A helical minibinder against a dioxygenase beta subunit

A helix-borne isoleucine, ringed by a methionine, a proline and several arginines, marks the binding site on the beta subunit of an aromatic-ring-hydroxylating dioxygenase from Alphaproteobacteria. The binder has 69 residues and meets this surface with its second and third helices. All structures and effects described here come from computation, not from experiment.

Target sequence: MTKNNRSGDNQSAFGELLFVREVEQFLFYEVGLLDDRRFEDWTDLFTEDGYYWAPAEINQPDPASGVSLFFDDVPMMRIRFARLRHPRVHSQIPPSRTSHSISNVTAKRSGTGDRVEVEARFQMLDYRPGHDQRAFGGKYEYVLSRGDGGRFRIASKKAVIINCDDVHLPVAVPF

Starting binder: MTKQEKLSIEVEETLQELAELIEENGATIETKRKVAKRLFKLLEKMEAEGLKDDAIWEKTFNIVDRVLN

Co-folded model of the target and the binder:
Amino acid sequence: MTKNNRSGDNQSAFGELLFVREVEQFLFYEVGLLDDRRFEDWTDLFTEDGYYWAPAEINQPDPASGVSLFFDDVPMMRIRFARLRHPRVHSQIPPSRTSHSISNVTAKRSGTGDRVEVEARFQMLDYRPGHDQRAFGGKYEYVLSRGDGGRFRIASKKAVIINCDDVHLPVAVPF
Amino acid sequence: MTKQEKLSIEVEETLQELAELIEENGATIETKRKVAKRLFKLLEKMEAEGLKDDAIWEKTFNIVDRVLN
């Protein structure tokens, strides 16, 4: 540990590793909430003006310009999950069981340093009793903000599955 | 009229208003967001009061489905 003063590269590299690891832990927690069906806790990760977007078209530049598999602001998330949980709905499908896996996480601070731009790859298994298990995979893009106490919140999450423009049976749990 | 029956009537009137808003303005993203806010507040009230009227719950979720789709 004697020759680390050639540049700030070692300190910068360790700082970057710790930063990316912190981001990874948040992403693992975020999708873990979905897998544990803690949907209200998941929704609470979003900022007041935050949104979740899964486009249904390749290279769709914004949610207004095309069709989406999901496009939810916070109120929309809340009614979606209220619908999903309610025992009195006559057309209720057995609950989906999911497993999300995240890899290839990159993160960088943007602008003033209170925003973090994150990219990742993901795979998701989705099983509804009585149906074939489905597998989805694709790319996540996040804008995170750092709130009080240094906790991350989600300003936006975009999930692009590789077959987003295919015909899909209904998907209950977000990607 | 019971408290449950009064709530059922109140919910039905609100749902009619929200359905008309969608019909008048179309199912635009902006309209859906406005309706979603009101639907969530309605759902909170229905849960807090323990509304048992299954027909009203189904009508409510039919409007939710129009907004989600």

That isoleucine is the target's Ile79. Each step makes one swap in the binder and compares the result with the reference, the best design so far.

The first step puts tyrosine in place of Ile29, which rests on the target's Ala64 and Phe71. The substitution is predicted to reduce affinity. Tyrosine keeps Phe71, reaches Met76 and hydrogen-bonds to Asp73, but leaves Ala64. Other binder residues lose contacts too, so the ring may be too bulky to seat cleanly.

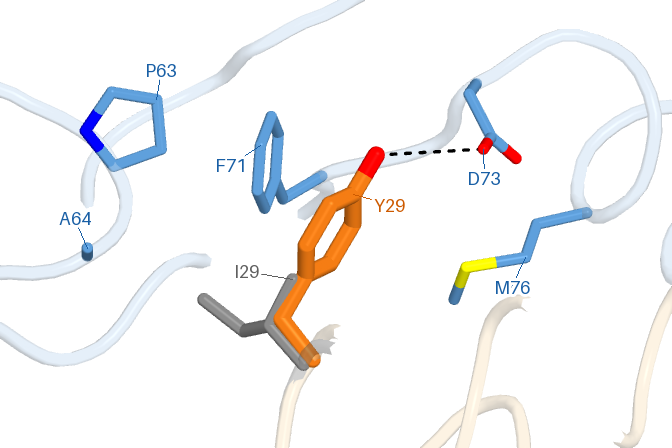
Tyrosine in place of Ile29 near the target's Ala64, Phe71, Asp73 and Met76, with the old side chain gray, the new one orange and target residues blue. Throughout, dashed lines are the polar contacts of just the one model drawn; only those that persist from model to model count as bonds in the text.

Next comes tryptophan in place of Phe40, which lies against the target's Arg78 and Ile79. For this binder, the swap greatly hinders modelled binding. Tryptophan touches Ile79, Ala82 and Arg83, but the binder shifts, and its Leu39 and Leu43 come off Ile79. The larger ring apparently fits only by displacing its neighbours.

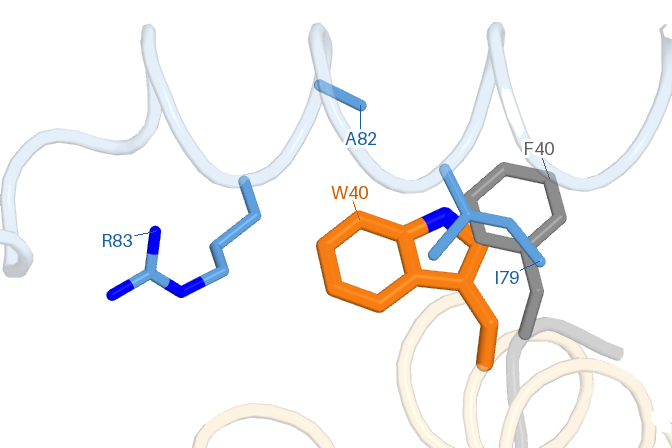
Tryptophan in place of Phe40 beside the target's Ile79, Ala82 and Arg83, with the old binder overlaid on the new pose.

Isoleucine then goes in place of Val67, which touches the target's Met76 and Ile79. The predicted interface is much less stable, and no reliable binding arrangement emerges. One added methylene may overcrowd the spot, though there are no contacts to confirm this.

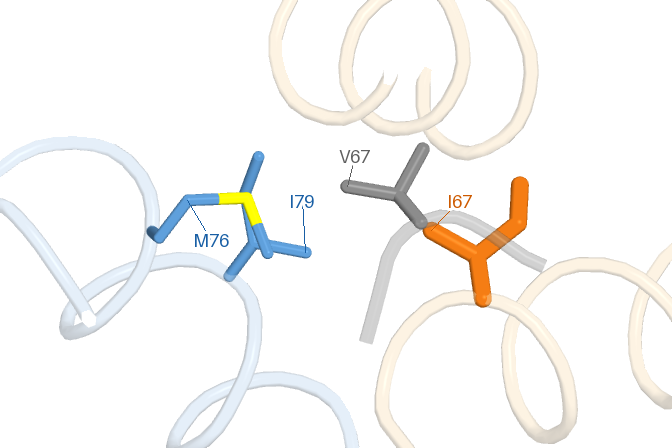
Isoleucine in place of Val67, with the target's Met76 and Ile79.

The following step tries isoleucine in place of Leu43, another partner of the target's Ile79. Swapped into the reference, it boosts predicted binding. Ile43 meets Ala82, and one helical turn away the binder's Glu47 gains a salt bridge to Arg85 and contact with His86. Moving the side chain's branch point probably lets this end of the helix settle against the target. The design becomes the reference.

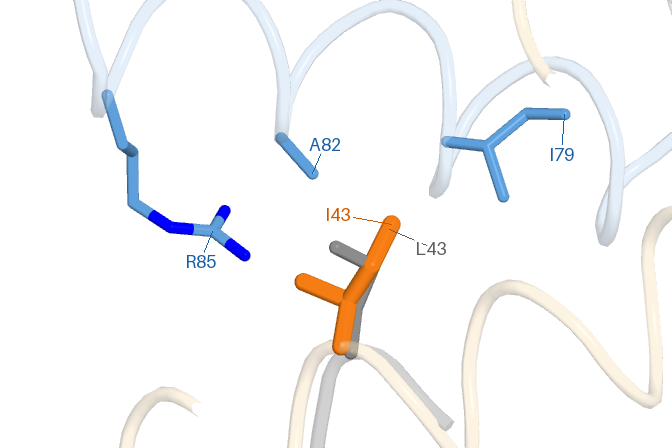
Isoleucine in place of Leu43, with the target's Ile79, Ala82 and Arg85.

Lysine goes in place of Leu39, which also leans on the target's Ile79. Introduce it and the result is a steep decline in computed binding, with no dependable docked structure. A charge is likely costly to bury against a nonpolar side chain, especially with target arginines nearby.

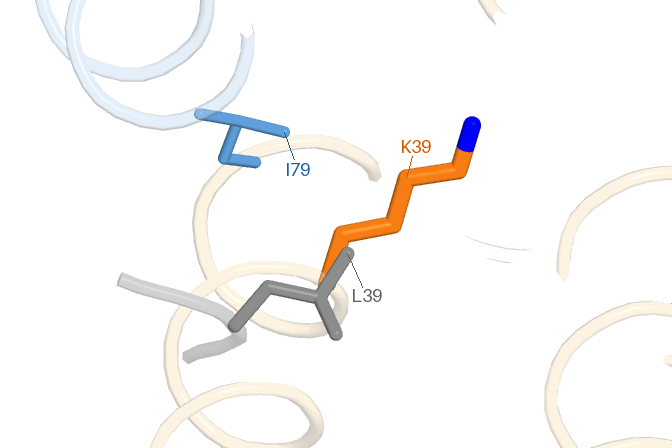
Lysine in place of Leu39, with the target's Ile79.

Methionine is tried in place of Glu47, which forms a salt bridge with the target's Arg85 and a hydrogen bond with His86. With this swap, the binder may well bind less avidly, according to the prediction. Methionine touches both residues but makes neither polar bond, and the binder's Leu68 leaves Met76. How much each loss matters is unclear.

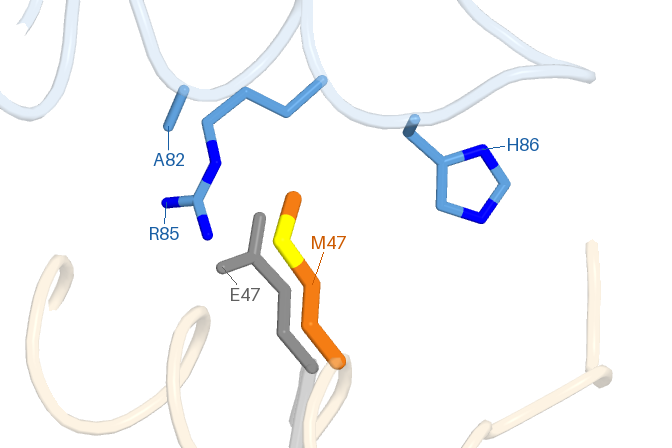
Methionine in place of Glu47, with the target's Ala82, Arg85 and His86.

Another step puts glutamate in place of Ile43, which sits against the target's Ala82. The substitution sharply reduces predicted affinity, and the binder finds no convincing placement. Leucine and isoleucine both dock from this position, suggesting a nonpolar setting that cannot compensate a carboxylate for lost water.

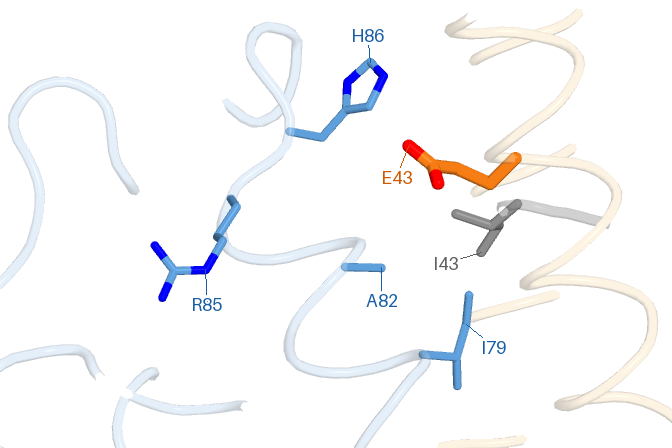
Glutamate in place of Ile43, with the target's Ile79, Ala82, Arg85 and His86.

Leucine goes in place of Lys32, which in the reference touches the target's Met76. For this binder, the swap is expected to hinder binding severely. Leucine makes no lasting contact and the binder moves, losing its Ile29 contact with Phe71 and its Arg33 salt bridge to Asp73. Lysine's long, flexible chain may reach Met76 where a shorter, branched one cannot.

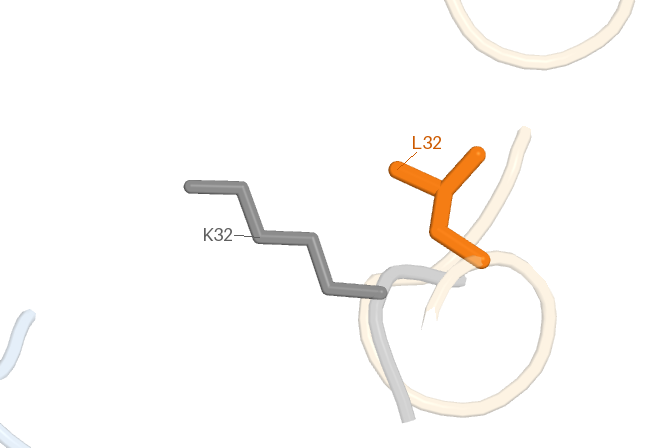
Leucine in place of Lys32, with the old binder overlaid on the new pose and no target residue near enough to draw.

Glutamate is tried in place of Phe61, whose ring spans the target's Ala82, Arg83, His86 and Val89. The modelled interface is far less stable. Glutamate forms a salt bridge with Arg83 and keeps Val89, but gives up Ala82 and His86, while the binder's Ile43 and Val64 also lose contacts. An ion pair seems a poor exchange for a broad aromatic surface.

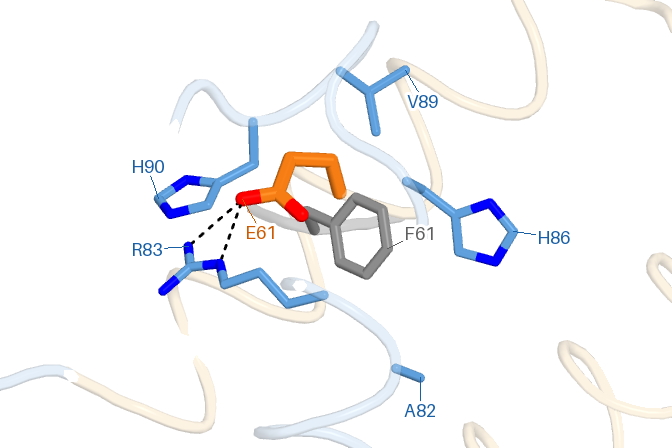
Glutamate in place of Phe61, with the target's Ala82, Arg83, His86 and Val89.

Isoleucine goes in place of Lys32, the neighbour of the target's Met76. Swapped into the reference, it strongly impairs predicted binding. As with leucine, the side chain holds no contact, and the binder shifts with the same losses. Reach, or perhaps charge, appears to matter more here than hydrophobicity.

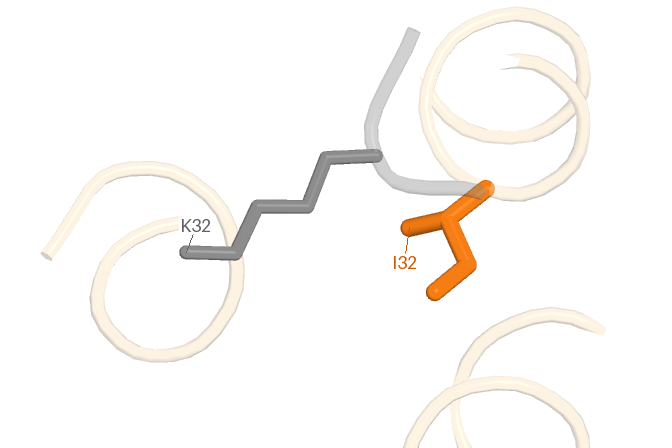
Isoleucine in place of Lys32, with the old binder overlaid on the new pose and no target residue near enough to draw.

Next is tryptophan in place of Leu68, a loop residue touching the target's Met76, Ile79 and Arg80. Introduce it and computed binding falls steeply. Tryptophan retains only Met76, and the binder's adjacent Val67 loses both Met76 and Ile79. The rigid ring probably props the end of the binder away from the surface.

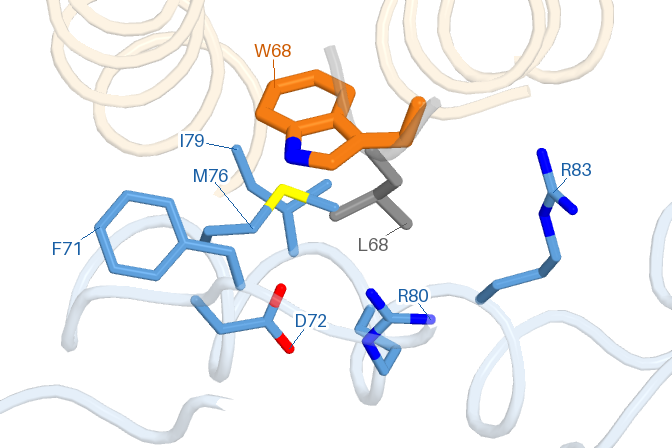
Tryptophan in place of Leu68, with target residues including Met76, Ile79 and Arg80.

Glutamine goes in place of Arg33, which forms salt bridges with the target's Asp49 and Asp73. With this swap, the binder is predicted to bind much more avidly. Glutamine still touches Asp73 without either bridge, and the binder's Ile29 gains Pro63, though its Val67 and Leu68 leave Ile79. The contacts do not readily explain so large a gain; a shorter, neutral side chain may simply fit more easily. This design becomes the reference, carrying Ile43 and Gln33.

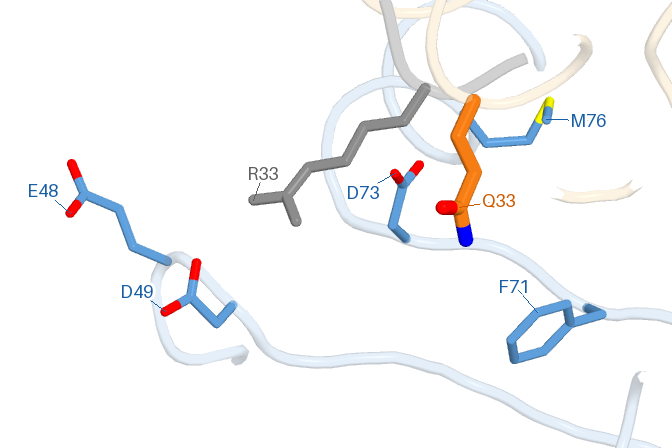
Glutamine in place of Arg33, with target residues including Asp49, Phe71 and Asp73.

Leucine is tried in place of Glu47, still bonded to the target's Arg85 and His86. The substitution is roughly neutral for predicted affinity, and the reference stands. Leucine lies against Arg85, while the binder's Glu44 takes over the salt bridge, which may offset the loss. No such replacement appeared with methionine, although that swap was made in an earlier reference.

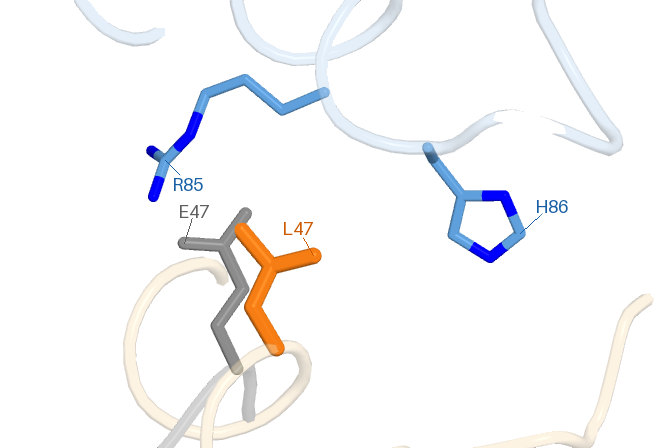
Leucine in place of Glu47, with the target's Arg85 and His86.

Methionine goes in place of Lys37, which rests on the target's Pro75. For this binder, the swap is about binding-neutral in the model, and it is not kept. Methionine preserves the contact, suggesting that Pro75 needs only a stretch of nonpolar chain, which both residues supply.

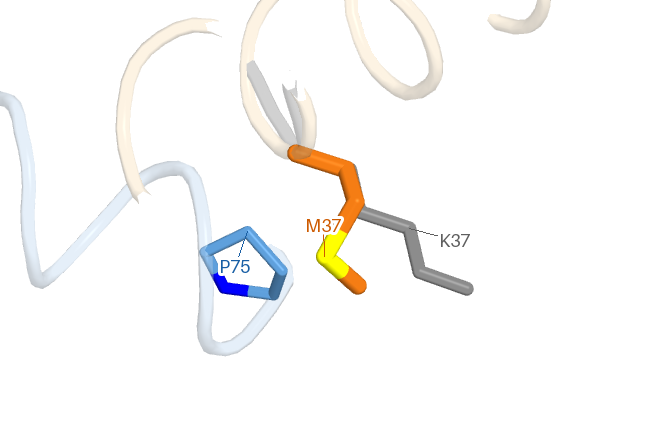
Methionine in place of Lys37, with the target's Pro75.

Arginine is tried in place of Glu47, the partner of the target's Arg85 and His86. The computed interface is far less stable. Arginine holds no lasting contact, and the binder's Ile43 and Phe61 both leave Ala82. Repulsion from Arg85 is the likely cause, and would explain why the uncharged replacements cost less.

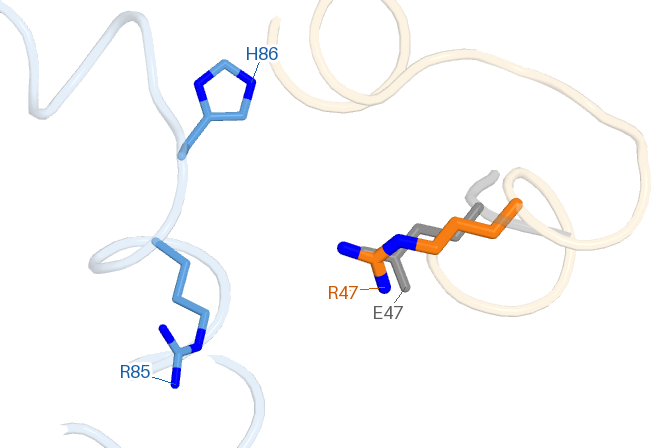
Arginine in place of Glu47, with the target's Arg85 and His86.

The best design overall has isoleucine in place of Leu43 and glutamine in place of Arg33. Its interface is confidently modelled, and its predicted binding is far better than that of the starting binder.

Final binder: MTKQEKLSIEVEETLQELAELIEENGATIETKQKVAKRLFKLIEKMEAEGLKDDAIWEKTFNIVDRVLN

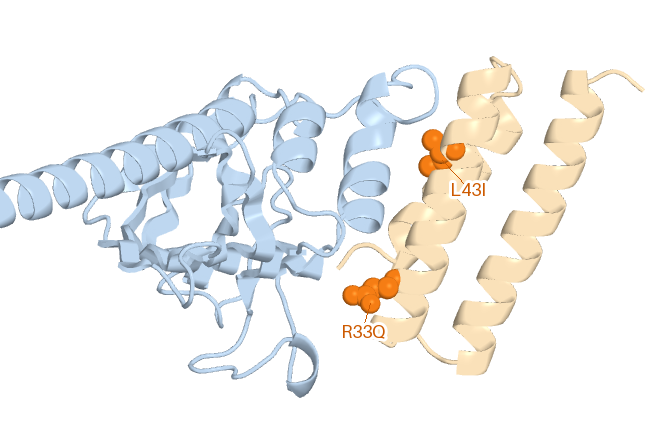
The final complex, with the target pale blue, the binder pale orange and the side chains that differ from the start as orange spheres.

The predictions favor a closely fitted nonpolar core over the target's Met76, Ile79 and Ala82, supplied by the binder's Leu39, Phe40, Ile43, Val64, Val67 and Leu68. Beside it, they favor aromatic Phe61 across the target's Ala82, Arg83 and His86, and compact Ile29 against Pro63, Ala64 and Phe71. At the binder's rim they prefer lysine at 32, neutral glutamine at 33, lysine or methionine at 37, and an acid at 47, or possibly 44, facing the target's Arg85. The binder swaps to avoid are added bulk at 29, 40, 67 and 68, charges at 39, 43 and 61, branched hydrophobic residues at 32, and methionine or especially a positive charge at 47.